An arginine stands out from one helix of the target, a UrcA family protein from Novosphingobium sp. 17-62-19, offering both a charged tip for hydrogen bonds and a long stem to lean against. Around it lies a largely helical site that mixes hydrophobic side chains with acidic ones. Our binder is a nanobody. All structures and binding outcomes here are computed, and none is measured.

Target sequence: MKFAAALTVAALHLHANAGAREQPATDAEREQAGDTYIGCQIEKARRLDDGLSDAMTIGRAIAASCRTEMENLARVLAKGEKRDRVRLLVIDRLASHAAQDASVVVLLERKRRTDPGMRQ

Starting binder: EVQLVESGGGLVQPGGSLRLSCAASDYPLEIYSVGWYRQAPGKGREFVAAISTGGSTKYADSVKGRFTISRDNSKNTVYLQMNSLRAEDTAVYYCAASLGSLSRFLYWGQGTQVTVSS

This is the structural model for those sequences.
């Protein structure tokens, strides 16, 4: 777990540094990358939640399954950002909280399934 | 986990002003789109204002020209400046955050009460 998370962070730092010389992403590009990552989390929550495992266990599996989408979001957020500390903060937050963020998605999807009034 | 805390609500006269704050500790709001929503008693939750990670803003028609959303990433805080308040602005105000658009999966605060009354 921590070893895999450390490798992910190092890969993200390399991508972020390459992107620092580019034009900043547009709001639409940032939102699309974020929506794609969230969409992966929701899809995997729906497929992986057996109703028996705790949400963090499923969240860790989702984080592994959605790593590509998370890395793309990190790259998009870092695009054109010249401040090293801001780039690293973004990468560290996304990578270090990926499983926890996914576990929240699991819990919200469980609530949506059991409460029809919360459906769109 | 991710927690958003609203503050700055209160009782104010019509025509008055309030500034709401949305803060997160140990949580970099700068990577999220942030929105303000409100819910009056007996009504559904409605959109008020939003600010993107890039600083672009949107407002509901009912508040445009009176409310201003802003963010200060150095303070990890989003503000809603509410001017020319009216009785119909009375509601619980919630901030919300999403890694994507505000139409997709949101983290919510617990809300702060705004009451506009003579």
């Amino acid at each position: 777990m921590k070893f895999a998370a450390a490798l992910t962070v190092a890969a993200l730092h390399l991508h972020a540094n390459a992107g620092a010389r580019e034009q900043p992403a547009t709001d639409a590009e940032r939102e699309q990358a974020g929506d794609t990552y969230i969409g992966c989390q929701i899809e995997k929550a729906r497929r992986l939640d057996d109703g028996l495992s705790d949400a963090m266990t499923i969240g860790r599996a989702i984080a592994a399954s959605c790593r590509t989408e998370m890395e793309n979001l990190a790259r998009v957020l870092a695009k054109g950002e010249k401040r090293d500390r801001v780039r690293l903060l973004v990468i560290d937050r996304l990578a270090s909280h990926a499983a926890q963020d996914a576990s929240v998605v699991v819990l919200l999807e469980r609530k949506r399934r059991t409460d029809p009034g919360m459906r769109q | 986990e991710v927690q958003l805390v609203e503050s700055g609500g209160g009782l104010v006269q019509p025509g008055g002003s309030l500034r709401l704050s949305c803060a997160a500790s140990d949580y970099p709001l700068e990577i999220y789109s942030v929105g303000w929503y409100r819910q009056a008693p007996g009504k559904g939750r409605e959109f008020v204002a939003a600010i993107s990670t890039g600083g672009s803003t949107k407002y509901a028609d009912s508040v445009k020209g009176r409310f201003t959303i802003s963010r200060d990433n150095s303070k990890n805080t989003v503000y809603l400046q509410m001017n020319s308040l009216r009785a119909e602005d009375t509601a619980v105000y919630y901030c919300a955050a999403s890694l994507g658009s505000l139409s997709r999966f949101l983290y919510w605060g617990q809300g702060t009460q705004v009451t506009v009354s003579s």

Residues are numbered sequentially along each chain, not by an antibody scheme. Each design makes one or more swaps in the template, the best binder so far. At the start, the binder's CDR1 loop lies against that arginine, target Arg93, and CDR2 hydrogen-bonds to target Asp27. CDR3 spans target Asp35, Ile38 and Val104.

## Design 1: S101L

We begin with the S101L variant, and the predicted verdict is an impaired binder. In CDR3, Ser101 rests against target Glu31 and hydrogen-bonds to target Asp35 through both backbone and side chain. Leucine touches target Glu31, Gly34, Asp35 and Ile38, but the hydrogen bonds disappear. The pose shifts, and binder Leu99, Arg104 and Phe105 each lose some packing. A hydrocarbon seems a poor substitute for a hydroxyl beside this carboxylate.

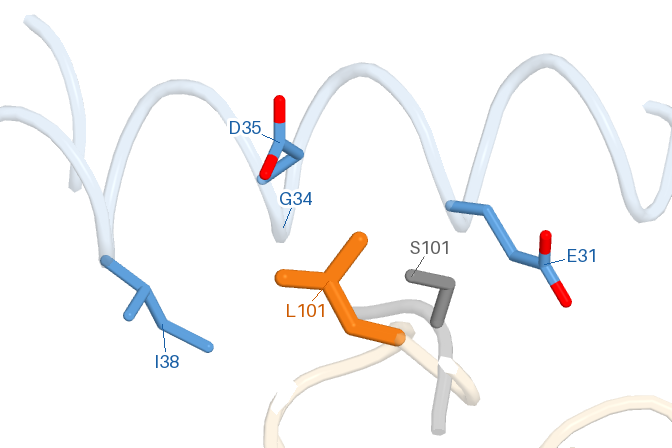
S101L beside target Glu31, Gly34, Asp35 and Ile38, with the old side chain in gray, the new one in orange and target residues in blue. Throughout, dashed lines are the polar contacts of just the one model drawn; the discussion ignores those that don't recur across predictions.

## Design 2: G54N

If the binder undergoes G54N, its complex with the target is predicted to form less readily. Gly54 in CDR2 hydrogen-bonds through its backbone to target Asp27. Asparagine instead lies against target Arg30 and bonds to it. Binder Ser52 also loses its bond to Asp27, and binder Pro28 leaves target Leu89. The new partner probably does not repay the loosened hold on the aspartate.

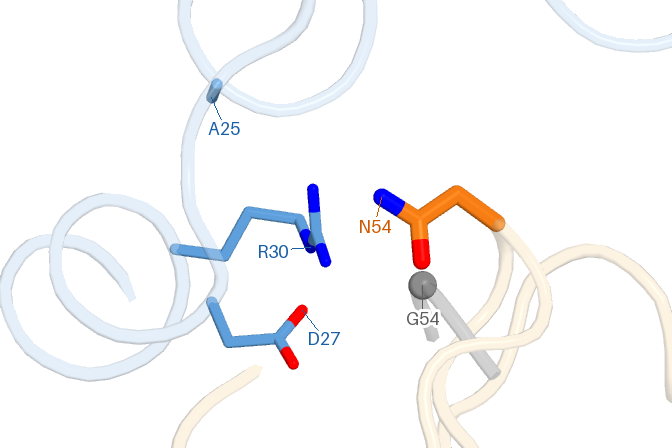
G54N with target Ala25, Asp27 and Arg30.

## Design 3: R104V

Now, when it comes to R104V, modelled binding gets worse. Arg104 in CDR3 lies along target Asp35 and Ile38 and hydrogen-bonds to the Asp35 backbone. Valine keeps only the Ile38 contact, while the neighboring binder Phe105 loses target Ile38 and Leu108. A short, branched side chain may simply cover too little of this helix.

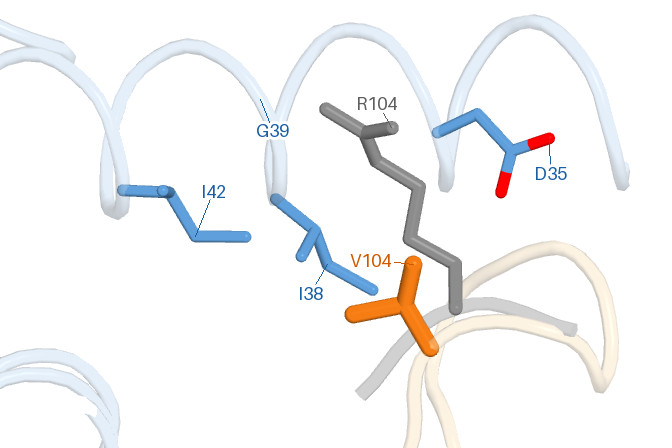
R104V with target Asp35, Ile38, Gly39 and Ile42.

## Design 4: S101Y

If S101Y is applied, binding is expected to go down. Tyrosine retains the serine's contact with target Glu31 but loses the hydrogen bonds to target Asp35, and the same CDR3 packing disappears as with leucine. Tyrosine has a hydroxyl, but carries it much farther from the backbone. Both swaps suggest that this position needs to be small as well as polar.

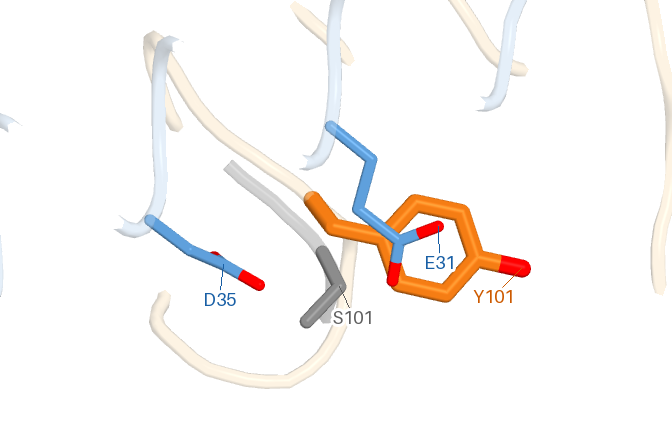
S101Y with target Glu31 and Asp35.

## Design 5: L99G+G100L

Following L99G+G100L, the nanobody is predicted to bind far more weakly. In the template's CDR3, Leu99 nestles among target Tyr37, Leu73 and Leu94, while Gly100 skims the target helix around Gly34. The swaps move the leucine one step along the loop, and the variant cannot be placed reliably on the target. Losing a hydrophobic anchor and crowding the helix are both plausible causes, which we cannot separate here.

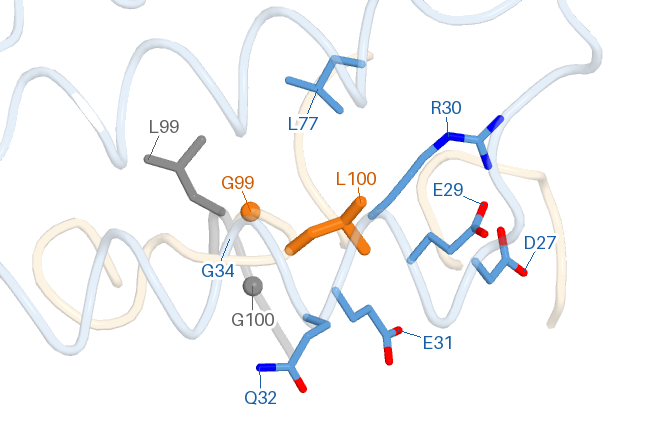
L99G+G100L laid onto the earlier design's pose, with target residues including Arg30, Glu31, Gly34 and Leu77.

## Design 6: G100D

For the G100D variant, the computed verdict is an impaired binder. Binder Gly100 only grazes target Glu31, Gly34, Asp35 and Ile38. The variant has no dependable pose, so its contacts cannot explain the result. Aspartate would add bulk and negative charge near acidic target residues, and we may infer that glycine suits this spot by taking up so little room.

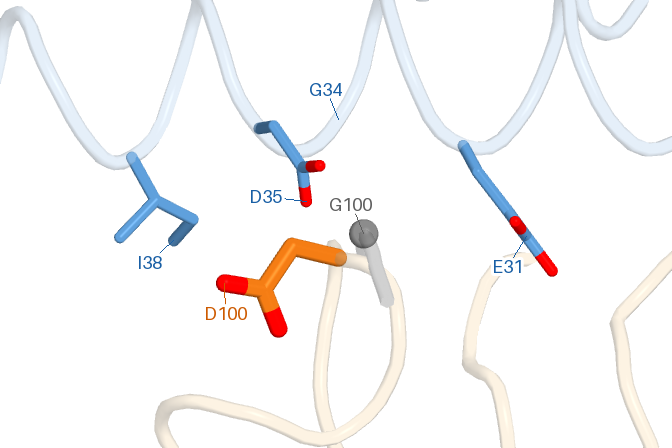
G100D with target Glu31, Gly34, Asp35 and Ile38.

## Design 7: E30L+I31G+S98I

If the binder undergoes E30L+I31G+S98I, the complex is expected to form far less readily. In the template's CDR1, Glu30 brushes target Val86 and Leu89, and Ile31 rests on target Val90. Ser98 in CDR3 just reaches target Ile38. Glycine removes the side chain that meets Val90, while the other swaps make marginal polar positions hydrophobic. The resulting pose is uncertain, and no single swap can take the blame.

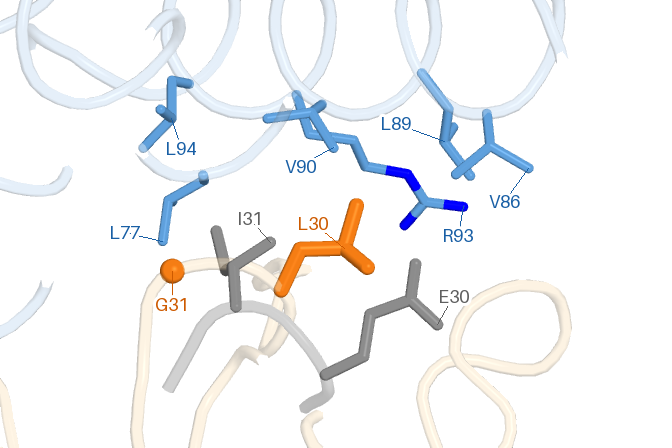
E30L+I31G with target Leu77, Val86, Leu89, Val90, Arg93 and Leu94.

## Design 8: R104H

When it comes to R104H, predicted binding gets much better. Histidine gives up the arginine's contacts with target Asp35 and lies against target Ile38 and Ile42. The pose shifts: binder Lys58 gains a salt bridge to target Glu31, and binder Ser56 settles against target Asp27. Binder Leu99 trades target Tyr37 and Leu73 for Arg93, which binder Pro28 leaves.

Compare valine, which reaches only Ile38. A compact, flat, polar ring may fit this helix better than either a short branch or a long charged chain, though the gain could also come from the wider rearrangement. This design becomes the template.

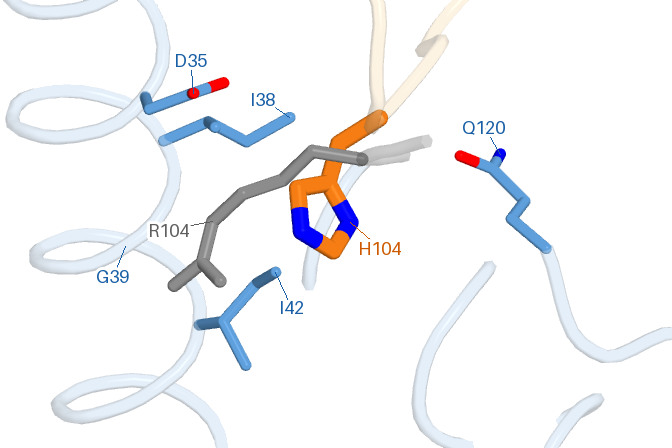
R104H with target Asp35, Ile38, Gly39, Ile42 and Gln120.

## Design 9: P28Y+T53H+Y107E

If P28Y+T53H+Y107E is applied, computed binding goes down sharply. In CDR1, tyrosine keeps the proline's contact with target Leu89. In CDR2, histidine touches target Arg30 but lacks the threonine's hydrogen bond to it. Tyr107 in CDR3 bonds to target Arg93 and Asp101 and rests on Arg93 and Val104, whereas glutamate merely grazes target Leu108. Binder Lys58 loses its salt bridge too. Replacing a well-connected ring with an acid near Asp101 looks costly, but that swap is not tested alone.

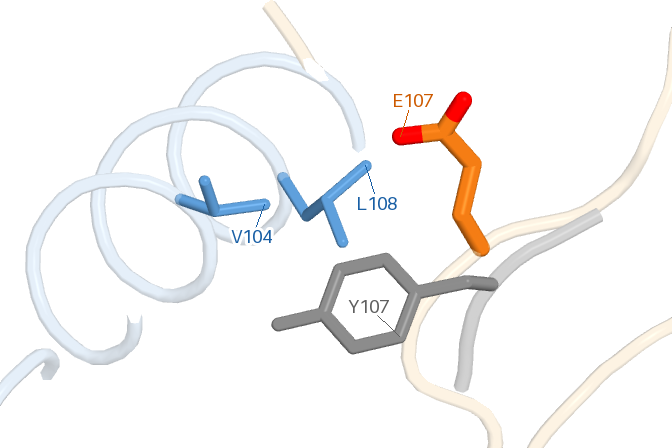
Y107E with target Val104 and Leu108, the old binder laid onto the new pose.

## Design 10: Y32F+G54S

Following Y32F+G54S, the nanobody is predicted to bind more strongly. Tyr32 in CDR1 leans on target Arg93 and hydrogen-bonds to it, while phenylalanine hardly reaches it. In CDR2, Gly54 makes only faint contact in this template, and serine hydrogen-bonds to both target Asp27 and Arg30. Elsewhere, binder Trp108 gains target Leu108, while binder Ile31 and Ser56 lose some packing.

Unlike the earlier asparagine, serine engages Arg30 together with Asp27. That may explain the gain, although the swaps are not separated. Both are carried into the template.

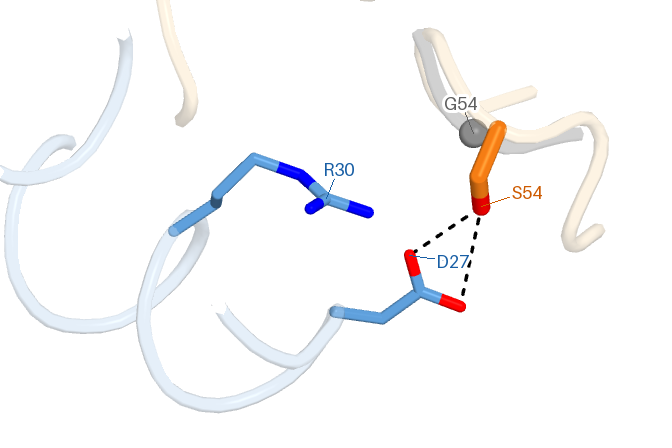
G54S with target Asp27 and Arg30.

## Design 11: K58E+L99G+S103P

For the K58E+L99G+S103P variant, the predicted verdict is a severely impaired binder. In the template, Lys58 of CDR2 pairs with target Glu31. In CDR3, Leu99 sits against target Leu77, Arg93 and Leu94, and Ser103 brushes target Asp35. No trustworthy pose emerges for the variant, so we reason from chemistry: glutamate would face a like charge, glycine removes a hydrophobic side chain, and proline constrains the loop. Any of these could contribute.

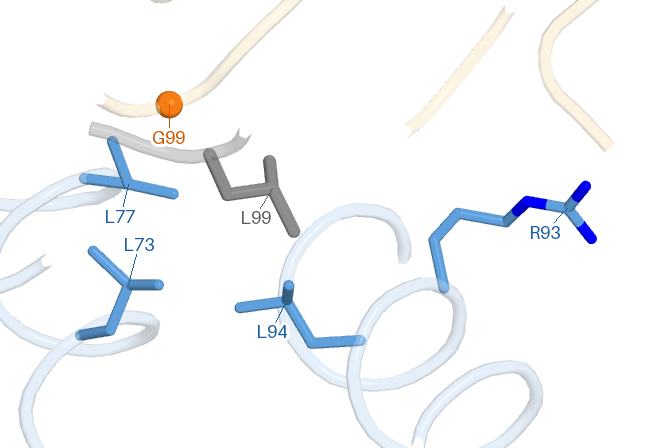
L99G with target Leu73, Leu77, Arg93 and Leu94.

## Design 12: S101R+L106I

If the binder undergoes S101R+L106I, the modelled complex forms far less readily. In the template's CDR3, Ser101 fits against target Gly34 and bonds to target Asp35, while Leu106 contacts target Asp101, Val104 and Val105. The variant's placement is too uncertain to give new contacts. Arginine might seem a natural partner for an aspartate, but like leucine and tyrosine it may be too large here. The altered branching at binder position 106 could also matter.

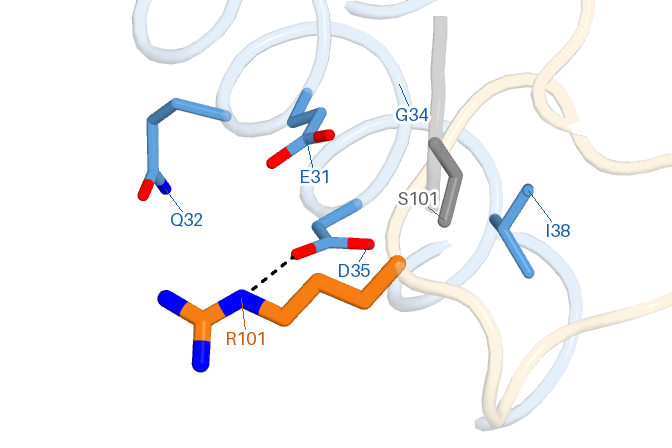
S101R with target Glu31, Gln32, Gly34, Asp35 and Ile38.

## Design 13: P28R+S52N

Now, with P28R+S52N, predicted binding gets worse. Pro28 in CDR1 rests on target Leu89, whereas arginine lies against target Arg93, bringing positive charges together. In CDR2, asparagine turns the serine's faint contact with target Asp27 into a hydrogen bond. The pose shifts: binder Tyr27 moves from target Arg93 to His97 and Asp101, and binder Glu30 loses salt bridges to target Arg83 and Arg85. Repulsion and the lost bridges plausibly outweigh the new bonds.

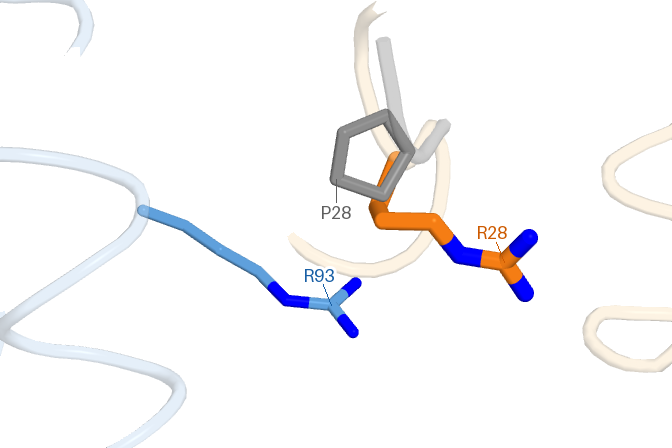
P28R with target Arg93, the old binder laid onto the new pose.

## Design 14: Y27W+L102Q

If Y27W+L102Q is applied, binding is expected to stay about flat. Tyr27 in CDR1 leans on target Arg93, and tryptophan spreads over target Leu89, Asp92, Arg93 and His97. In CDR3, glutamine touches target Glu31 as the leucine does. Broader contact need not bring a net gain, or the swaps may offset each other. The template is unchanged.

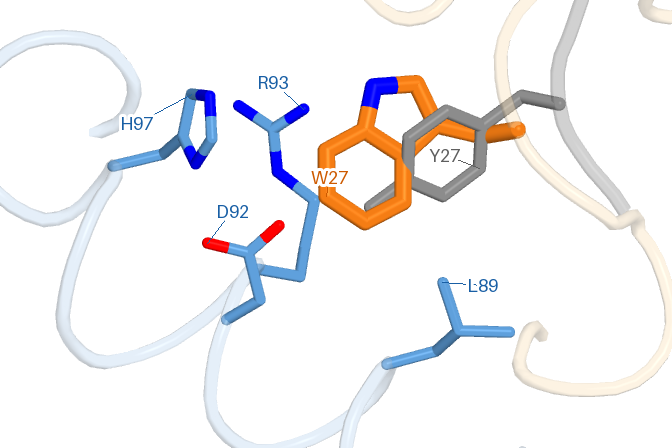
Y27W with target Leu89, Asp92, Arg93 and His97.

## Design 15: I31F

Following I31F, the nanobody is predicted to bind far more weakly. Ile31 in CDR1 sits on target Leu89 and Val90, and phenylalanine sits on target Val86 and Val90. Among the losses elsewhere are the salt bridge from binder Glu30 to target Arg85 and the hydrogen bond from binder Ser54 to target Arg30. In this setting, the larger ring seems to fit only at the expense of polar contacts.

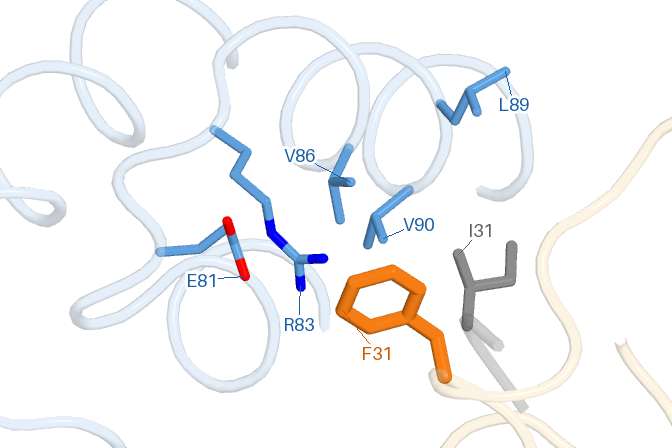
I31F with target Glu81, Arg83, Val86, Leu89 and Val90.

## Design 16: I31F+S52T+F105V

For the I31F+S52T+F105V variant, the computed verdict is an improved binder. The pose shifts, and binder position 31 moves from target Leu89 and Val90 to lie among target Leu77, Val90, Arg93 and Leu94. In CDR2, Thr52 presses on target Asp27 and hydrogen-bonds to it, where serine scarcely reaches. In CDR3, Phe105 only brushes target Ile38 and Leu108, and valine is equally marginal beside target Leu108 and Gln120. Binder Tyr27 exchanges target Arg93 for His97 and Asp101, and binder Glu30 loses its bridge to target Arg83.

Since I31F alone is harmful in the same template, one or both companion swaps must make the difference, perhaps by allowing a pose that accommodates the ring. All three are kept.

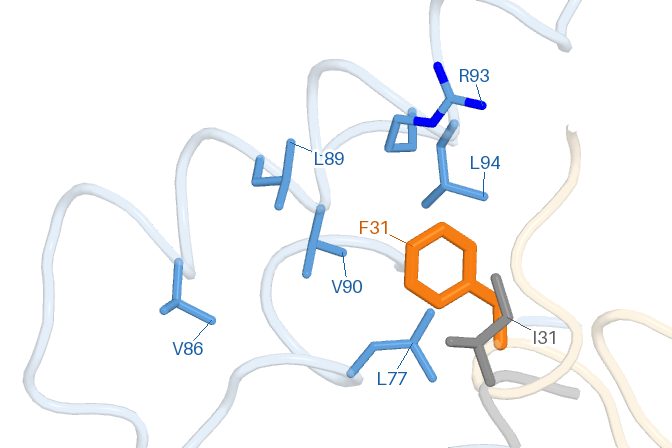
I31F with target Leu77, Val86, Leu89, Val90, Arg93 and Leu94.

## What this target wants

Design 16 is the best overall. It carries I31F+Y32F+S52T+G54S+R104H+F105V, has a confidently modelled interface, and is predicted to bind far better than the starting nanobody.

Final binder: EVQLVESGGGLVQPGGSLRLSCAASDYPLEFFSVGWYRQAPGKGREFVAAITTSGSTKYADSVKGRFTISRDNSKNTVYLQMNSLRAEDTAVYYCAASLGSLSHVLYWGQGTQVTVSS

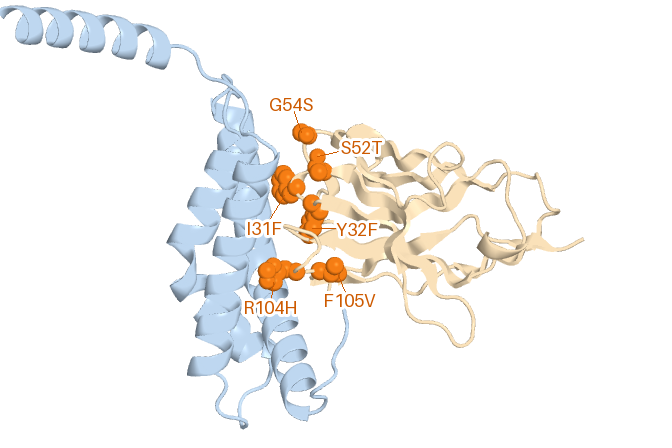
The whole final complex, with the target in pale blue, the binder in pale orange and side chains that differ from the start as orange spheres.

Along the target's acidic helix, the predictions favor small hydroxyl-bearing side chains. Binder Thr52, Ser54 and Ser56 bond to target Asp27, binder Thr53 to target Arg30, and binder Ser101 to target Asp35. At binder position 104 they favor histidine, the only swap that helps when made alone, which ends up bonded to target Asp35 and resting on Ile38.

On the hydrophobic patches, they favor binder Leu99 against target Tyr37 and Leu73, and binder Phe31 against target Leu77, Val90 and Leu94, provided its companion swaps are present. Binder Tyr27 and Tyr107 combine ring packing with hydrogen bonds to target Asp101, while binder Pro28 gives target Arg93 an uncharged neighbor.

The predictions disfavor bulky residues at binder position 101, aspartate in place of Gly100, asparagine at 54, valine at 104 and phenylalanine at 31 by itself. Less directly, the combined swaps warn against stripping the side chains from binder positions 31 and 99, and against placing like charges beside target Glu31, Arg93 or Asp101.